User: The target is a RidA family protein from Burkholderiales, and the binder is a nanobody. Where do they meet?

Target sequence: MGNLICSSGIGGKDPADGQLPPDAASQARLAFDNMERLLEAGGATLADVAKLTVYAKDNSVRQAINTEWLRCFPDAADRPARHILIQDLQHGMWLQLEFIALIQKAG

Starting nanobody: QVQLQESGGGLVQPGGSLRLSCAASGSISSLNSMGWYRQPPGKQREWVATIYNDGTTHYADSVKGRFAISRDNAKNTVYLQMNDLKPEDTAVYYCNAVAGLSQSWGQGTQVTVSS

Model: The site is a largely helical surface. All structures and outcomes here are computed predictions of the interface, not measurements. Numbering runs sequentially along each chain, without an antibody scheme.

The nanobody's CDR1 lies against target Q63 and T67, CDR2 reaches from target A25 and R29 to E68, and CDR3 covers target N66 and L70. This design is the first incumbent, the best so far, on which replacements are made.

User: What do L101G and Q103R do together in CDR3?

Model: The variant underperforms the starting design in silico. Binder L101 originally rests on target N66, and binder Q103 on target L70, but the variant has no reliable placement. Lost packing, a looser loop or the added positive charge could each contribute.

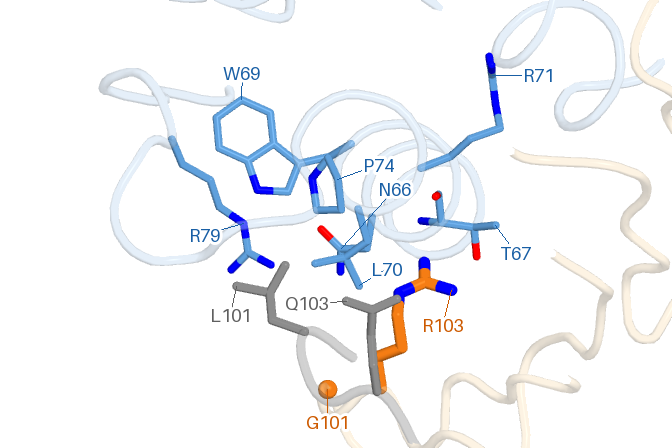
L101G and Q103R are overlaid on the earlier pose near target N66, L70 and R79, with old side chains gray, new ones orange and target residues blue. Each close-up shows one of several predicted models, with close polar atoms joined by dashes; the text goes by what most predictions agree on, which may be fewer bonds.

User: What about N32F in CDR1 with N96S in CDR3?

Model: This pair outperforms the incumbent in silico, and both replacements carry forward. Binder N32 touches target Q63 and hydrogen-bonds to its backbone. Phenylalanine gives up that bond but covers both Q63 and A64, while the backbone of binder G100 gains a hydrogen bond to Q63. Position 96 makes no consistent contact before or after, so the ring is the likelier contributor, though this variant cannot separate the two.

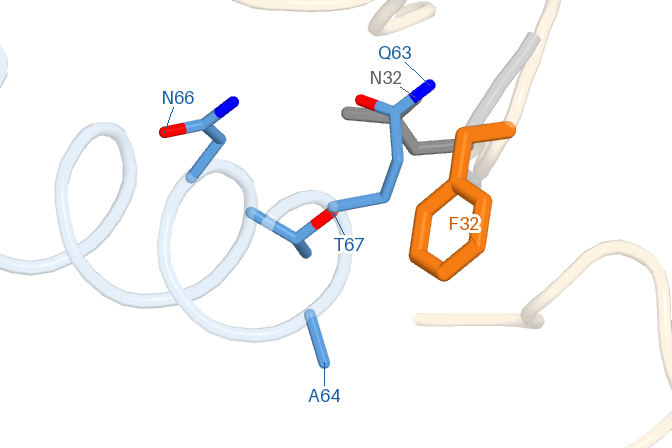
N32F is shown beside target Q63, A64, N66 and T67.

User: How does H58Q in CDR2 fare with Q103L?

Model: In silico, it underperforms the incumbent. Binder H58 lies against target S26 and R29, and binder Q103 against target L70. With both replaced, the docking is uncertain, so neither can be singled out.

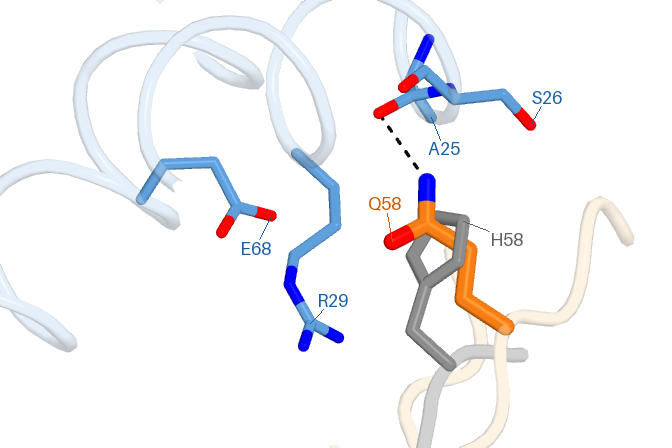
H58Q appears with target A25, S26, R29 and E68.

User: And F32M?

Model: Methionine underperforms phenylalanine in silico. The ring's contact with target Q63 and A64 gives way to an unresolved binding position. A flexible chain may cover this patch less well than a flat ring.

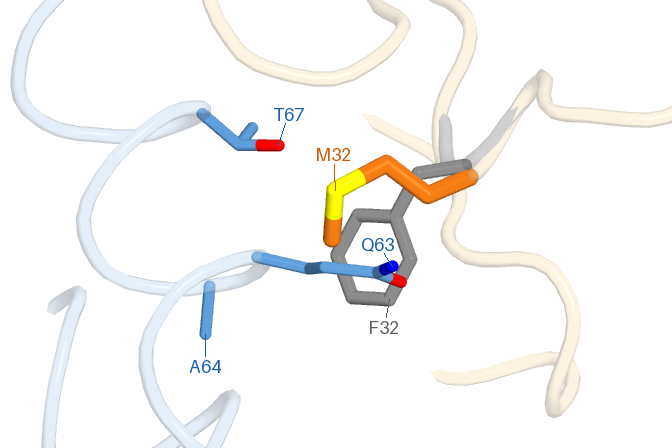
F32M is drawn near target Q63, A64 and T67.

User: What happens with L101D?

Model: It outperforms the incumbent by a wide margin in silico and takes its place. Leucine leans on target N66, whereas aspartate only grazes R62 and N66. The nanobody shifts: its F32 reaches target T67, and its framework Y37 meets target L70 and P74. In exchange, binder Y52, T56 and V98 lose contact with target A64, A25 and L70, respectively. A carboxylate may suit the neighborhood of positively charged R62, but no salt bridge appears, so the benefit may come from the new seating.

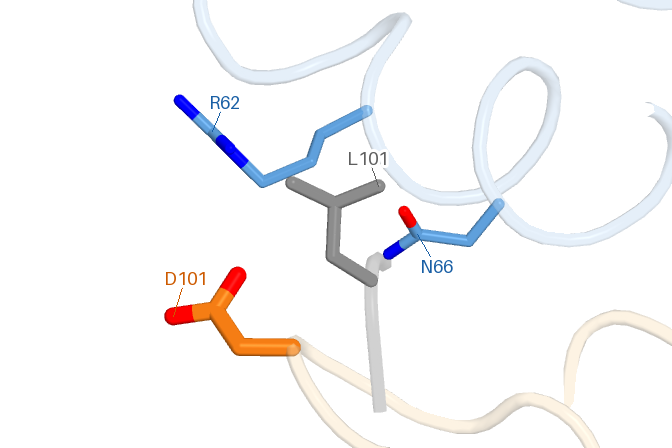
L101D is shown near target R62 and N66, with the old binder laid onto the new pose.

User: What does S33L do in CDR1?

Model: This variant underperforms in silico. Serine nestles against target T67 and hydrogen-bonds to it, while leucine meets target A41 in a different binding arrangement. The original spot probably suits a small, polar side chain.

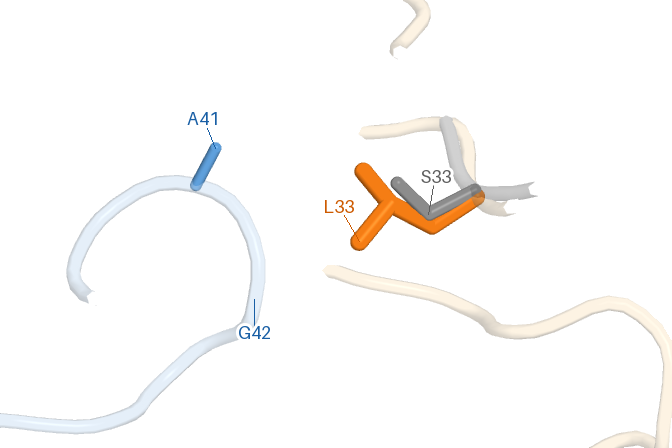
S33L appears beside target A41 and G42, with the old binder laid onto the new pose.

User: And D54Y in CDR2?

Model: It underperforms the incumbent heavily in silico. Aspartate has no regular partner, and tyrosine finds target A25, but the nanobody shifts and reverses the exchange of contacts seen with L101D. Binder F32 leaves target T67, and binder Y37 leaves target L70 and P74. That shift plausibly costs more than the new contact offers.

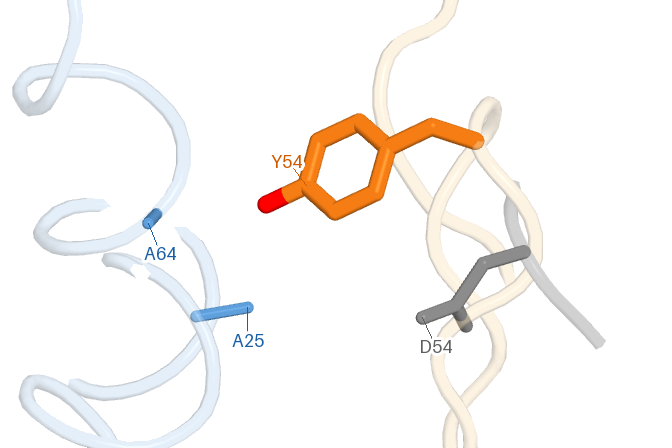
D54Y is drawn with target A25 and A64.

User: How does F32I compare?

Model: Isoleucine falls far short, underperforming in silico. Phenylalanine spans target Q63, A64 and T67 in this incumbent, whereas the variant cannot be placed with confidence. Hydrophobicity alone seems insufficient, and a branched side chain may fit the helix surface poorly.

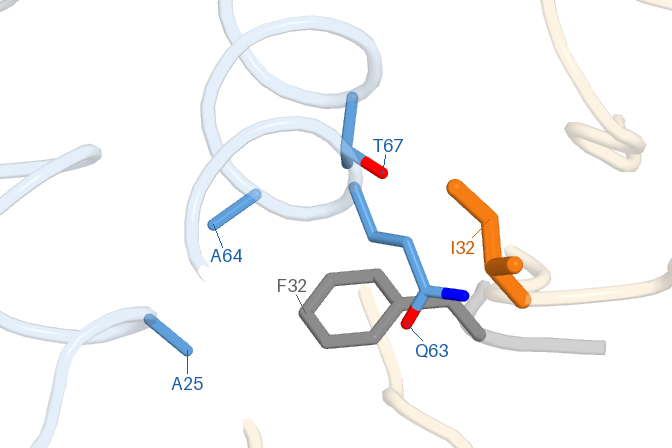
F32I is shown among target A25, Q63, A64 and T67.

User: What about G100E in CDR3?

Model: The variant underperforms sharply in silico. Its backbone keeps glycine's hydrogen bond to target Q63 and adds one to N66. Yet the nanobody shifts, with the same losses at binder F32 and Y37 as under D54Y. An extra hydrogen bond apparently cannot make up for the altered seating.

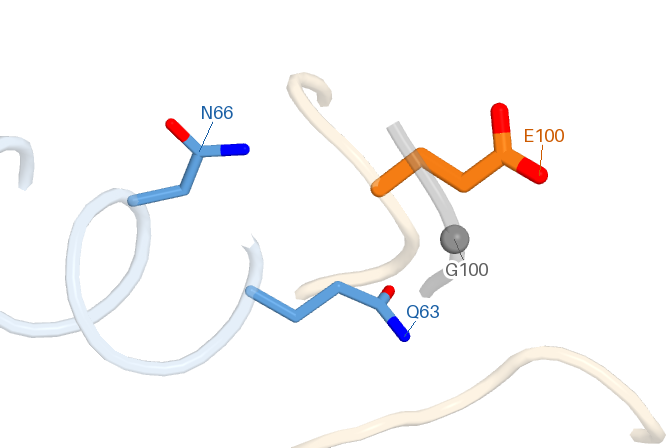
G100E appears next to target Q63 and N66.

User: What comes of Q103E?

Model: Glutamate outperforms glutamine in silico, making this variant the incumbent. It keeps the contact with target L70 and adds a salt bridge to target R79, although binder V98 loses touch with target T67. Glutamate is nearly the same shape as glutamine, so it probably helps by adding a complementary charge while preserving the fit.

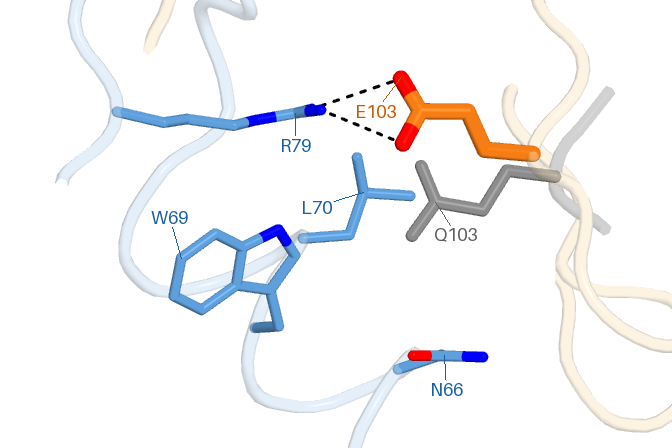
Q103E is drawn with target N66, W69, L70 and R79.

User: And F32L?

Model: In silico, leucine underperforms by a large margin. Where phenylalanine covers target Q63 and A64, the variant yields no dependable arrangement. Alongside methionine and isoleucine, this suggests that the patch prefers a broad aromatic face.

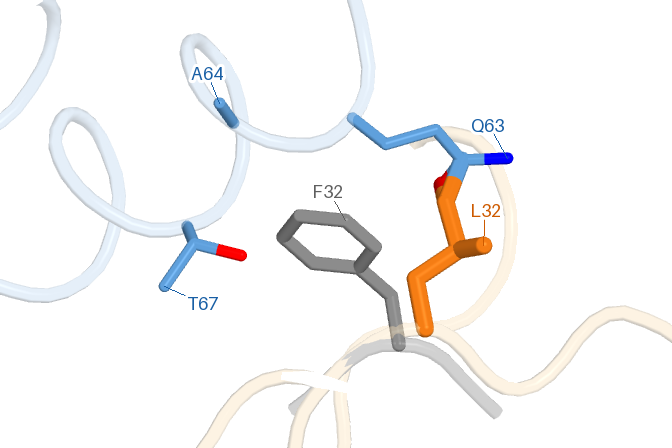
F32L is shown against target Q63, A64 and T67.

User: How do L31I and F32N fare together in CDR1?

Model: They greatly underperform the incumbent in silico. Position 31 has no lasting contact either way. Asparagine touches target Q63 and hydrogen-bonds to its backbone and to T67, but the ring's contact with A64 disappears, as does the bond from binder G100 to Q63. Losing the ring is the likelier cause, although L31I is not tested alone.

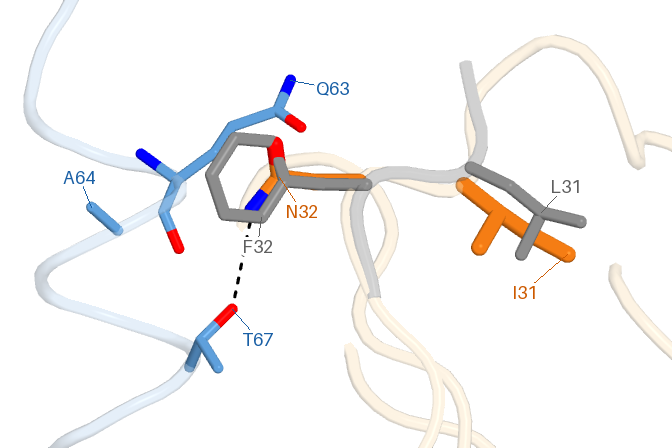
F32N and L31I appear near target Q63, A64 and T67.

User: What about Y52K with Y59Q in CDR2?

Model: This combination underperforms severely in silico. Binder Y52 lies against target A25 and T67 and hydrogen-bonds to E68, while binder Y59 has no steady partner. Lysine could in principle pair with E68, but no trustworthy placement emerges. The missing ring at 52 may matter, as may an indirect effect of Y59Q.

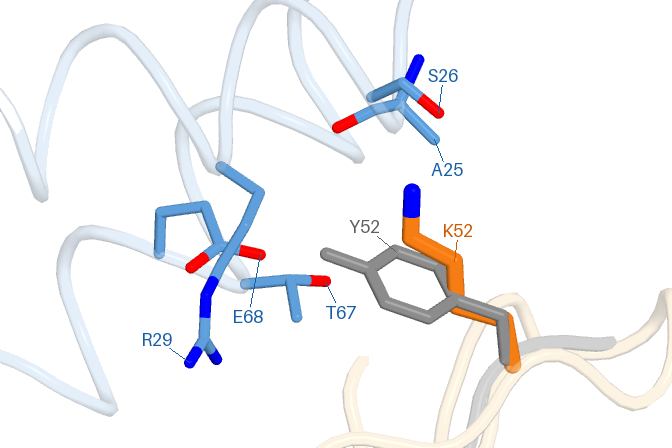
Y52K is overlaid on the earlier pose near target A25, R29, T67 and E68.

User: And Y52R with D101F?

Model: The pair underperforms the incumbent by a long way in silico. It replaces both the tyrosine that meets target A25, T67 and E68 and the aspartate near target R62 and N66. The resulting position is too uncertain to show which loss matters more.

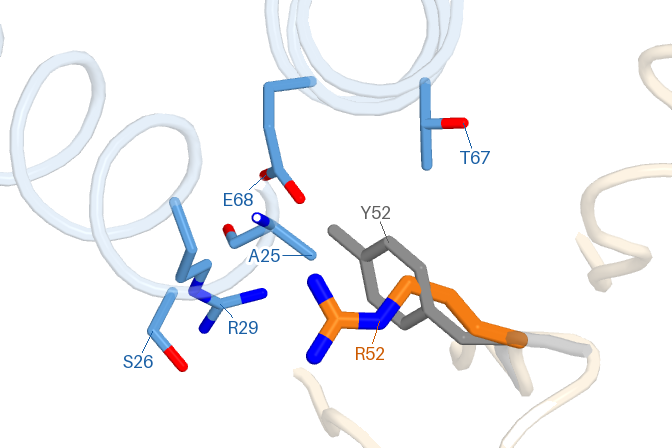
Y52R is laid onto the earlier pose beside target A25, R29, T67 and E68.

User: What does D54Y do now that the binder carries E103?

Model: It roughly ties in silico, so the incumbent keeps D54. Tyrosine again reaches target A25, which aspartate does not, but binder Y52 loses its own contact there. The earlier shift does not recur, suggesting that a replacement's cost depends on the rest of the binder.

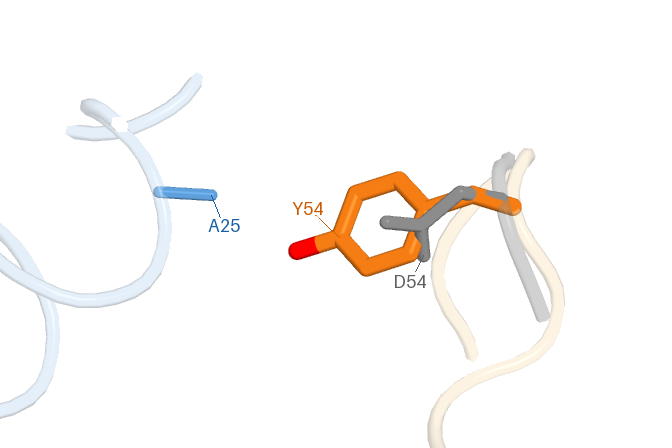
D54Y is shown beside target A25.

User: How about F32Y with E103Q?

Model: Together they underperform in silico. Tyrosine keeps the contacts with target Q63 and A64 and adds T67, but glutamine loses the salt bridge and only brushes target L70 and R79. Binder H58 also gains target R71, while binder Y52 loses target A25. The lost salt bridge is a plausible cause, leaving tyrosine's own effect unknown.

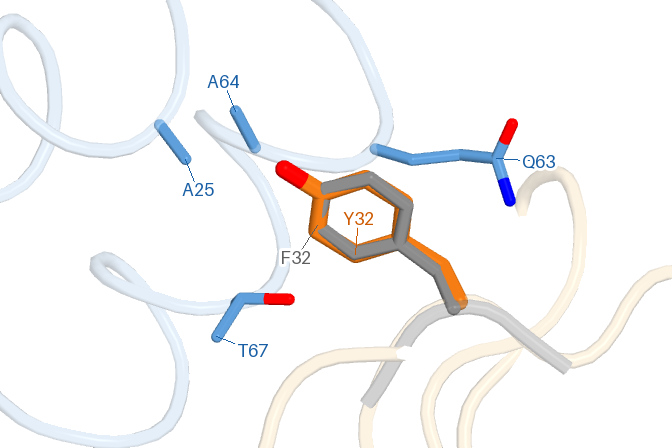
F32Y is drawn with target A25, Q63, A64 and T67.

User: Which design comes out best overall?

Model: The incumbent carrying N32F, N96S, L101D and Q103E far outperforms the start in silico, and its interface is predicted with confidence.

Final sequence: QVQLQESGGGLVQPGGSLRLSCAASGSISSLFSMGWYRQPPGKQREWVATIYNDGTTHYADSVKGRFAISRDNAKNTVYLQMNDLKPEDTAVYYCSAVAGDSESWGQGTQVTVSS

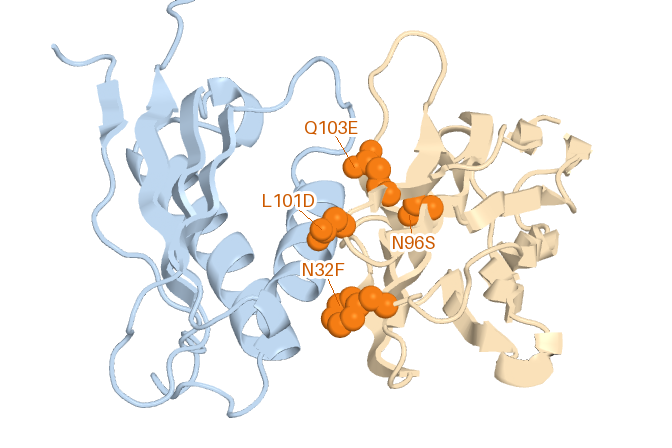
The whole final complex shows the target in pale blue, the binder in pale orange and the side chains that differ from the start as orange spheres.

User: What does this target want from a binder?

Model: The predictions favor phenylalanine at binder position 32 over target Q63 and A64, and a small hydrogen-bonding serine at 33 against target T67. They also support tyrosine at 52 reaching target E68, though it is only replaced in paired changes. In CDR3, they favor glycine at 100 beside target Q63, aspartate at 101 near target R62, and glutamate at 103 pairing with target R79. The framework takes part too, with aromatic Y37, W47 and W105 covering the target patch formed by L70, R71 and P74.

The predictions disfavor aliphatic side chains at 32, leucine at 33, and the combinations that put positive charge at 52 or 103. They also argue against gaining a local contact at the price of pulling binder Y37 away from target L70 and P74.